Researcher: The target is a Paracoccaceae protein containing a regulator of ribonuclease activity B domain, and the binder is a nanobody.

Target: MFGLFKKKTRANKNDAVRKALAGYGDDGTRPRHVIHFAYAKKGGQDAAAAEEIIRRYLAPDVLEPAEVGDGIRFEQNREVASAEFDAMTDGLERDLAEIGWEYDGWECAVETGEEE

Starting binder: QVQLVESGGGLVQAGGSLRLSCAASGQNASYYTMGWYRQAPGKQRELVAAIYGDNSTNYADFVKGRFTISRGNAKNTVYLQMNSLSVEDTAVYYCATVFVSSLSGVPYLYWGQGTQVTVSS

Folding the sequences together gives this model.
């Protein structure tokens, strides 16, 4: 970062994904595959502490070490266009930071059809 | 462990047929936009066929009517029927779907591990 660009808030980052989904005709309201990432920073607590925080906010379908780095990949199936989703990501970011972890964000599948 | 899992590859003589399958493994994964790509040794990975949420399709020019992408009974499964295969079709074939990342807000392809197709003359 060159210091001239404003750092995006968590809410702004989530809105950027929803805007991209809208380009595919996806309003984010149908459940879909969501993948989250969190990484330990220097001096951060261990993965068990991070997992405890993650489980306060969601019941992941998958929780495993991230492919690279000192991190956790965790997954759920849910909508991404709700106040509850934004509150969850805000809580993850805040609480993981308290133990020296960074909530790196989330990725999701595009979902343009009706469920079932 | 939600993954895209390809199957159906193998060795086939020129002029033959193969049917590739791609299924999302794991709980309740559903992907409406899915596609097949391939990568021959020393070449870039290239689109073969895609099927979209509205069931419209897109084929690479080299397919020339020989391959057909279709969706299975479950919306998380697609097939690639490959007919009239030639040596030029030898490649690793990959299933893919579209994901969007909160880091960049841009879409990317979420890949399976691939299945080898080898066409002998």
């Amino acid at each position: 970062m060159f210091g001239l660009f404003k750092k995006k808030t968590r809410a702004n980052k989530n809105d950027a994904v929803r805007k991209a989904l809208a380009g595919y005709g996806d309003d984010g309201t149908r459940p879909r595959h969501v993948i989250h990432f969190a990484y330990a920073k220097k001096g951060g607590q261990d993965a068990a502490a991070a997992e405890e925080i993650i489980r306060r906010y969601l019941a992941p379908d998958v929780l495993e070490p991230a492919e690279v780095g000192d991190g956790i990949r965790f997954e759920q199936n849910r909508e991404v266009a709700s106040a509850e989703f934004d509150a969850m990501t805000d809580g993850l970011e805040r609480d993981l930071a308290e133990i020296g972890w960074e909530y790196d964000g989330w990725e999701c599948a595009v979902e343009t059809g009706e469920e079932e | 462990q939600v993954q895209l899992v390809e199957s159906g590859g193998g060795l086939v003589q020129a002029g033959g047929s193969l049917r590739l399958s791609c299924a999302a493994s794991g709980q309740n994964a559903s992907y409406y936009t899915m596609g097949w790509y391939r990568q021959a040794p020393g070449k870039q990975r290239e689109l073969v066929a895609a099927i979209y949420g509205d069931n419209s399709t897109n084929y690479a020019d080299f397919v020339k009517g020989r391959f057909t992408i279709s969706r299975g009974n479950a919306k998380n499964t697609v097939y690639l029927q490959m007919n009239s295969l030639s040596v030029e079709d030898t490649a690793v074939y990959y299933c893919a779907t579209v994901f969007v990342s909160s880091l960049s807000g841009v879409p990317y392809l979420y890949w399976g591990q691939g299945t080898q197709v080898t066409v002998s003359s």

Where do they meet?

Modeller: The binder's CDR3 loop pairs backbones with target residues Trp106 to Val110 and leans on the helix bearing Tyr24, while CDR1 lies against target His33 and the loop around Glu111. Numbering is sequential along each chain, without an antibody scheme. None of these binders has been made or tested; structures and outcomes alike are predictions.

Researcher: Call the best design so far the template. Binder Phe99 rests on target His33, Ile35 and Glu107 to Ala109, while Leu103 grazes target Asp104. Does the Phe99Asn, Leu103Asp variant bind less or more avidly?

Modeller: Less avidly, by prediction, with no reliable placement. Losing hydrophobic surface may be responsible, though the mutations' effects can't be separated.

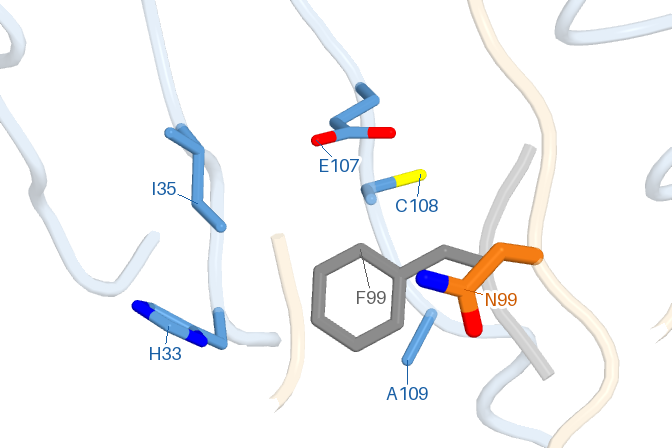
Phe99Asn, old side chain gray and new orange, with target His33, Ile35 and Glu107 to Ala109 in blue. Here and below, any dashes link polar atoms that lie close in one sampled model; the description keeps to bonds found in a majority of the models.

Researcher: Binder Val98 touches target Tyr24 and Val110, pairing backbones with the latter. After Val98Leu, does the binder attach better?

Modeller: No, it is predicted to attach less well, and its position is uncertain. The longer leucine may crowd the paired backbones.

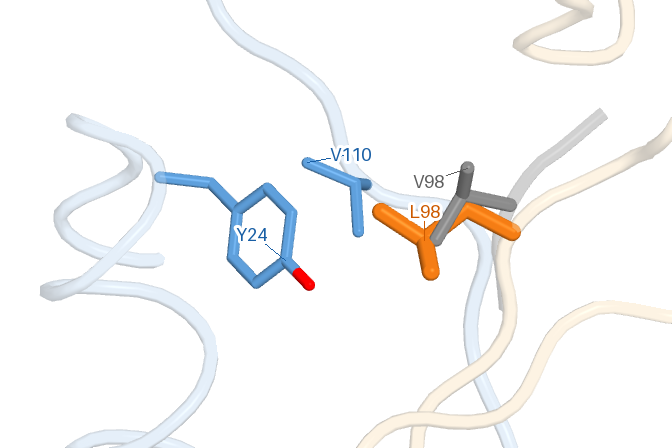
Val98Leu beside target Tyr24 and Val110.

Researcher: Gly53, in CDR2, skims target Thr112. Predict the consequence of Gly53Tyr for engagement.

Modeller: Probably weaker engagement. No dependable complex is modelled, but a ring may not fit this turn.

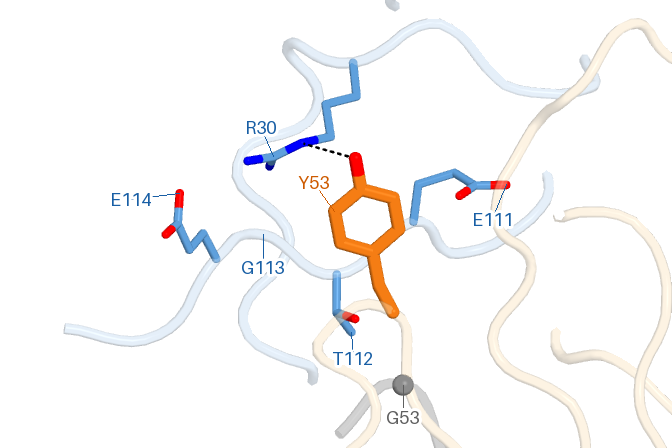
Gly53Tyr with target Arg30 and Glu111 to Glu114.

Researcher: Binder Tyr32 lies against target Glu111 and Gly113, and binder Tyr108 hydrogen-bonds to target Glu107. Does the Tyr32Leu, Tyr108His variant bind less or more avidly?

Modeller: Less avidly, the prediction says, leaving the geometry unresolved. Either shorter side chain might fall short of its partner.

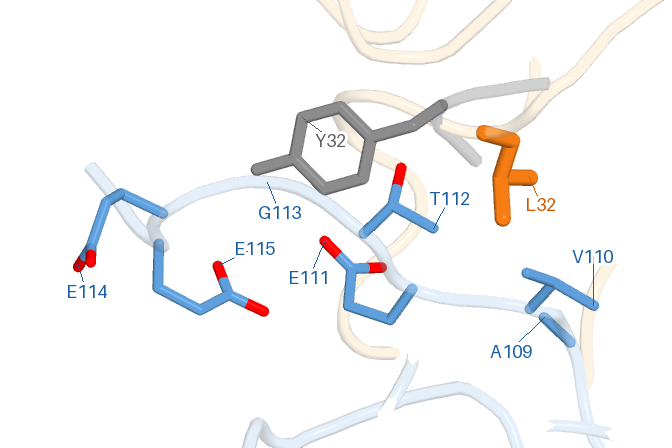
Tyr32Leu, overlaid on the template's pose, with target Ala109 to Glu115.

Researcher: Phe99Tyr adds a hydroxyl to the ring covering the target strand, and Ser102Ala removes one from a residue hydrogen-bonded to target Trp106's backbone. Does the binder attach better?

Modeller: No, it is expected to attach less well. New contacts are unclear; burying one hydroxyl or losing the other could be costly.

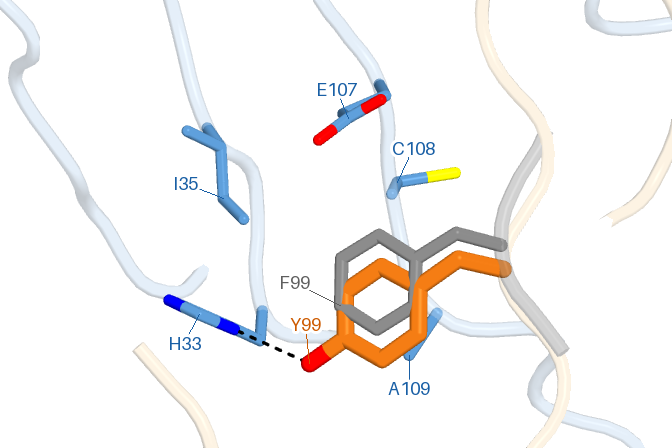
Phe99Tyr with target His33, Ile35 and Glu107 to Ala109.

Researcher: Binder Pro107 sits against target Tyr24, while binder Tyr110 has no lasting contact. What do Pro107Gly and Tyr110Lys mean for engagement?

Modeller: Stronger engagement is predicted, so both enter the template. Gly107 only brushes target Tyr24, and Lys110 finds no steady partner. Binder Asn28 gains a hydrogen bond to target Glu111, and binder Tyr31 reaches target Arg30, while binder Val2 and Phe99 leave target His33 and Ile35, respectively. A more flexible CDR3 may let the binder resettle, but neither mutation can take sole credit.

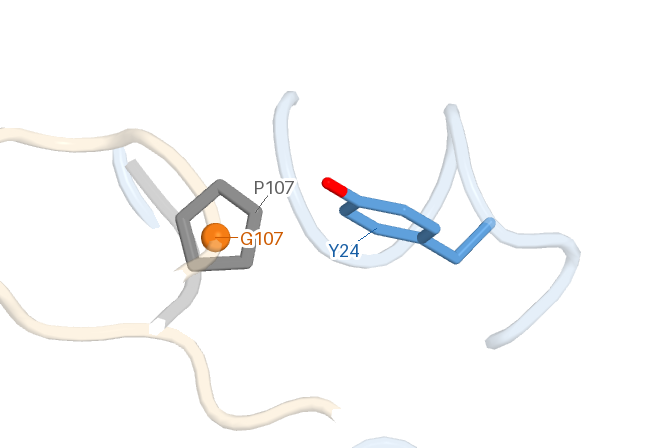
Pro107Gly beside target Tyr24.

Researcher: Tyr31, in CDR1, now contacts target Arg30, Glu111 and Thr112, pairing backbones with the last. Does the Tyr31Ser variant bind less or more avidly?

Modeller: Far less avidly, as computed, with no trustworthy arrangement. Serine presumably cannot span the target loop as the ring does.

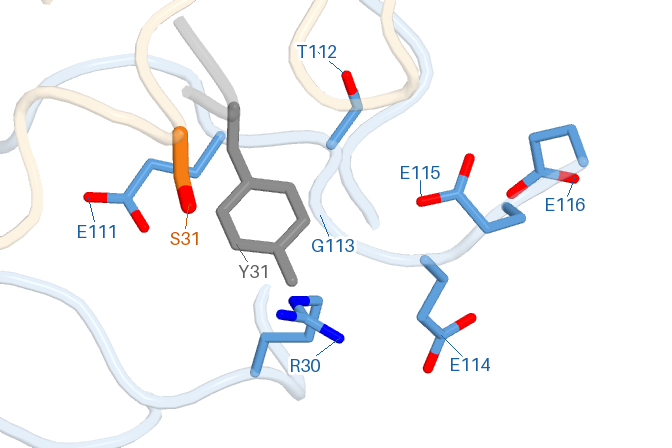
Tyr31Ser with target Arg30 and Glu111 to Glu116.

Researcher: If Tyr31Thr replaces that same loop-covering ring, does the binder attach better than the template?

Modeller: No, it is predicted to attach far less well, again without a clear position. Both replacements keep a hydroxyl, suggesting that the ring is what matters.

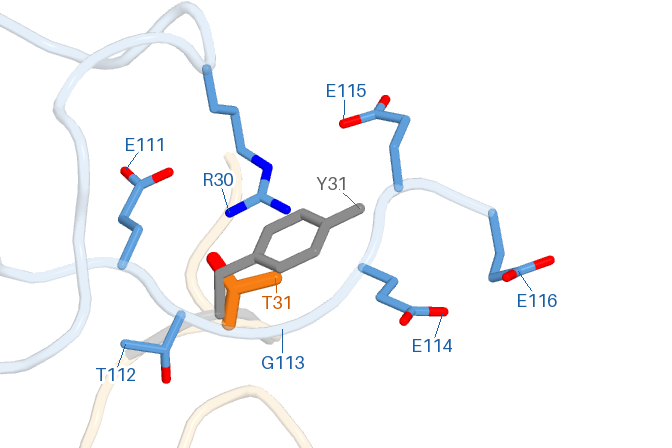
Tyr31Thr, overlaid on the template's pose, with target Arg30 and Glu111 to Glu116.

Researcher: Binder Asn28 hydrogen-bonds to target Glu111 and the backbone of target Pro31. Predict engagement after Asn28Gly.

Modeller: Probably weaker. Modelled Gly28 holds no steady contact. Binder Ser30 takes over bonding to Glu111, but binder Tyr31 loses target Arg30 and Glu111, and binder Val100 loses target Tyr24. Asparagine may help position CDR1.

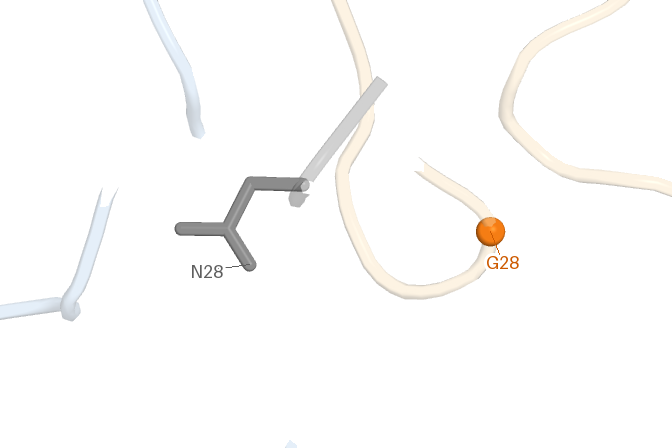
Asn28Gly, with the template overlaid on the variant's pose.

Researcher: Leu103, in CDR3, rests on target Asp104. Does the Leu103His variant bind less or more avidly?

Modeller: About equally avidly in the prediction, so leucine stays. Histidine keeps that contact and adds target Phe37, apparently to little benefit.

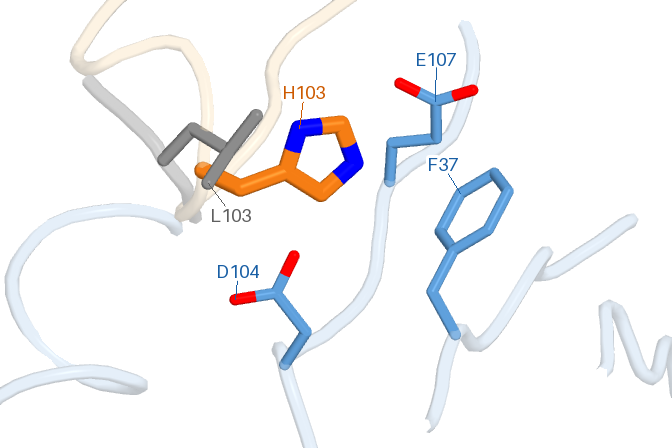
Leu103His with target Phe37, Asp104 and Glu107.

Researcher: Tyr52, in CDR2, only just reaches target Thr112. After Tyr52Thr, does the binder attach better?

Modeller: Yes, it is predicted to attach far better, and this becomes the template. Thr52 also only grazes Thr112, but binder Asp54's backbone now hydrogen-bonds to that target residue. Binder Asn28 and Val100 let go of target Pro31 and Tyr24, respectively. Less bulk may let CDR2 settle, though the contacts hardly explain so large a gain.

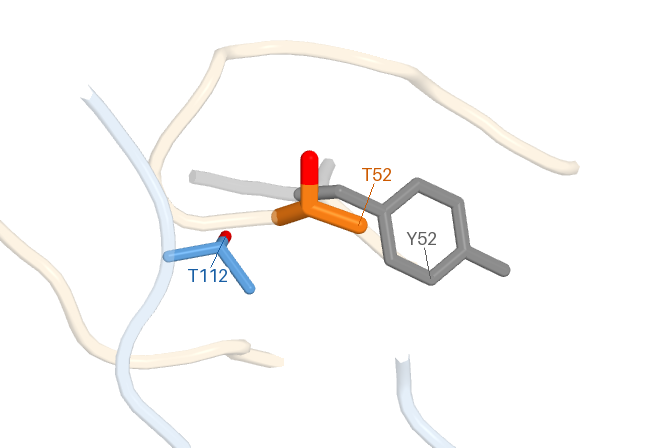
Tyr52Thr beside target Thr112.

Researcher: Binder Tyr32 now covers target Ala109 and Glu111, while binder Ser101 skims target Val17, Trp106 and Glu107. Predict engagement with Tyr32Lys and Ser101Ile.

Modeller: Much weaker engagement is expected, and no convincing complex emerges. Lost aromatic packing or crowding by isoleucine could explain it.

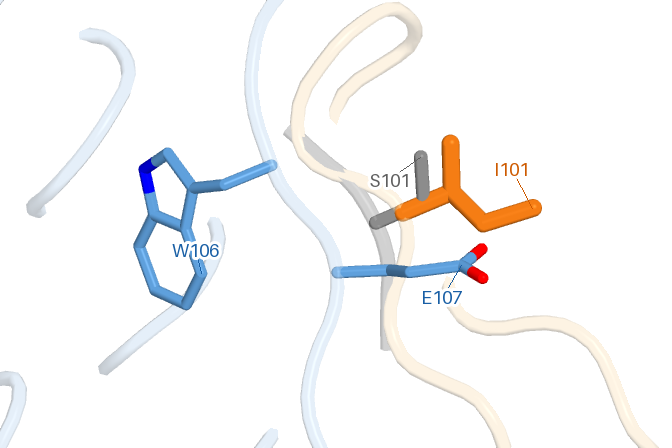
Ser101Ile with target Trp106 and Glu107.

Researcher: Binder Asp54 has that backbone bond, and Phe99 covers target Glu107 to Ala109. Does the Asp54Ser, Phe99Leu variant bind less or more avidly?

Modeller: Far less avidly, by prediction, with its placement in doubt. Serine could keep a backbone bond, so I suspect the missing ring, though that isn't isolated.

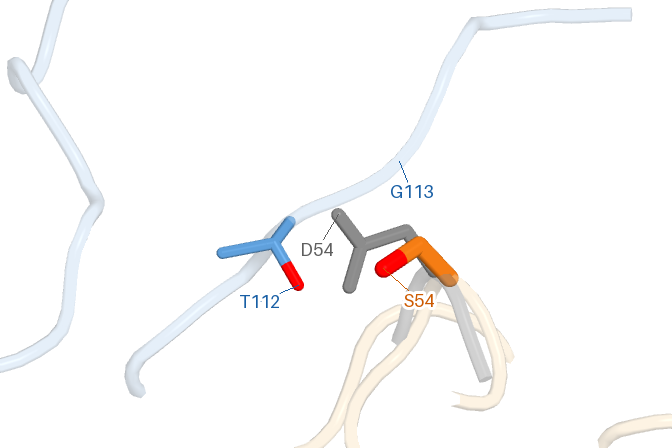
Asp54Ser, overlaid on the template's pose, with target Thr112 and Gly113.

Researcher: Thr33, in CDR1, lightly touches target Val110. After Thr33Ile, does the binder attach better?

Modeller: Yes, it attaches better as modelled, and the mutation joins the template. Ile33 nestles against target Tyr24, Val110 and Thr112, although binder Asp54 loses its backbone bond. Isoleucine keeps threonine's branching and probably fills a largely hydrophobic gap.

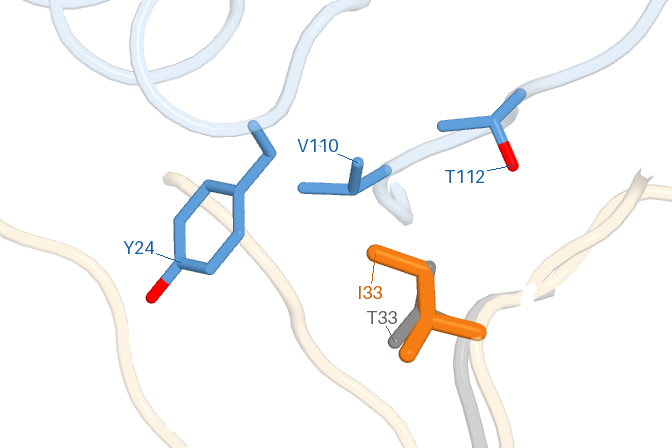
Thr33Ile with target Tyr24, Val110 and Thr112.

Researcher: Binder Ser104 has no stable target contact. Predict the consequence of Ser104Asp.

Modeller: Probably no change in engagement, so the template stands. The modelled aspartate also lacks a partner and may face solvent.

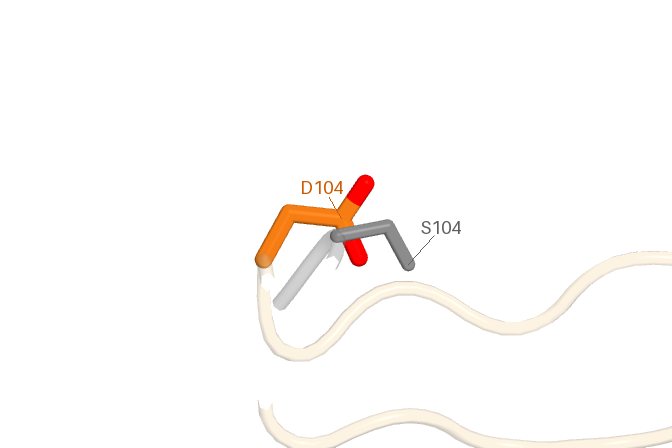
Ser104Asp, with no target residue near enough to draw.

Researcher: Binder Ser101 still brushes target Val17, Trp106 and Glu107. Does the Ser101Glu variant bind less or more avidly?

Modeller: Less avidly, as computed. Glu101 sits near target Glu107, which loses its packing with binder Tyr108. The two negative charges likely repel.

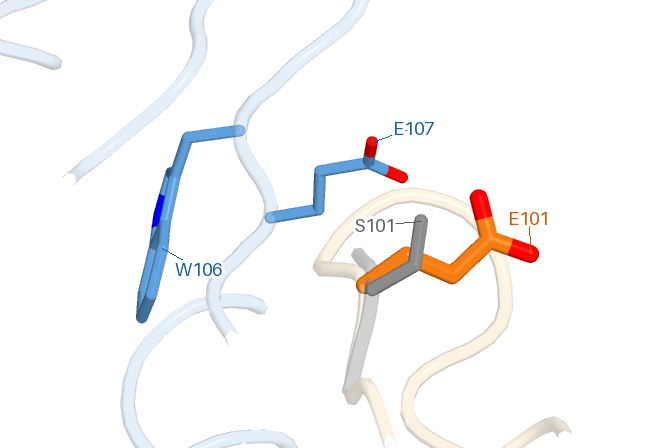
Ser101Glu with target Trp106 and Glu107.

Researcher: Binder Ile33 contacts target Tyr24, Val110 and Thr112, and binder Tyr108 bonds to target Glu107. After Ile33Met and Tyr108Glu, does the binder attach better?

Modeller: No, it is expected to attach far less well. Met33 keeps the first two contacts, but both it and binder Tyr31 lose Thr112. Glu108 has no steady partner, perhaps repelled by Glu107. Either mutation may contribute.

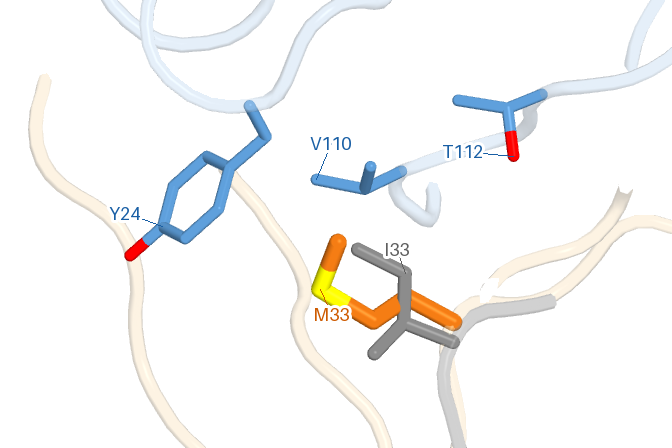
Ile33Met with target Tyr24, Val110 and Thr112.

Researcher: Predict engagement when Ile33Phe alone replaces the isoleucine touching those three target residues.

Modeller: Probably far weaker. The modelled phenylalanine keeps no lasting contact, suggesting that its ring is too bulky for the gap.

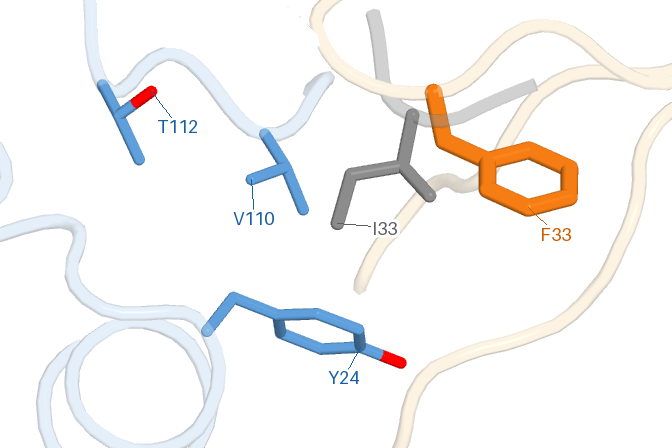
Ile33Phe with target Tyr24, Val110 and Thr112.

Researcher: Binder Phe99 spans target Glu107 to Ala109, and binder Tyr108 both leans on and bonds to Glu107. Does the Phe99Leu, Tyr108Lys variant bind less or more avidly?

Modeller: Far less avidly, by prediction. Lys108 forms a salt bridge with target Glu107, but Leu99 retains only Ala109, and binder Ile33 loses target Thr112. The charge pair apparently cannot repay the lost packing.

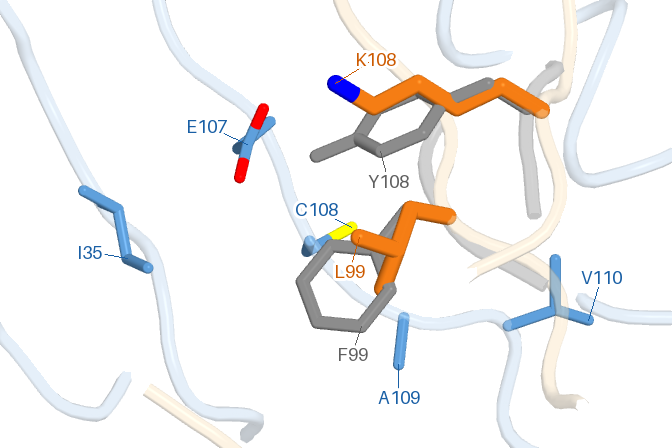
Phe99Leu and Tyr108Lys with target Ile35 and Glu107 to Val110.

Researcher: Which design ranks best overall?

Modeller: The one carrying Thr33Ile, Tyr52Thr, Pro107Gly and Tyr110Lys. It is predicted to bind far better than the start, with a confidently modelled interface.

Its sequence: QVQLVESGGGLVQAGGSLRLSCAASGQNASYYIMGWYRQAPGKQRELVAAITGDNSTNYADFVKGRFTISRGNAKNTVYLQMNSLSVEDTAVYYCATVFVSSLSGVGYLKWGQGTQVTVSS

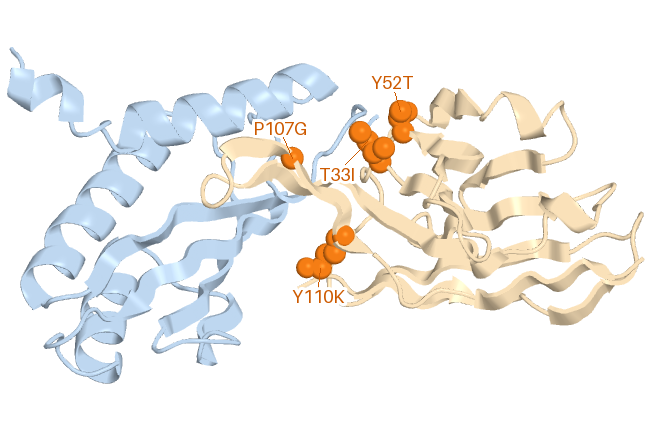
The final complex, target pale blue and binder pale orange, with side chains differing from the start as orange spheres.

Researcher: What does this target want from a binder?

Modeller: The predictions favor a CDR3 that pairs backbones with target Val110, Cys108 and Trp106 through binder Val98, Val100 and Ser102, with compact valines facing the helix. They favor binder Tyr31's ring on the target loop, a branched, medium-sized hydrophobic residue at binder position 33, hydrogen-bonding Asn28, and small Thr52 and Gly53 in CDR2. Binder rings at 32, 99 and 108 also appear useful, as does Gly107 with Lys110, although that evidence comes only from paired mutations.

Binder positions 103 and 104 seem tolerant. The predictions disfavor extra bulk at binder positions 33, 53 and 98, small side chains at 31, and acidic residues near target Glu107.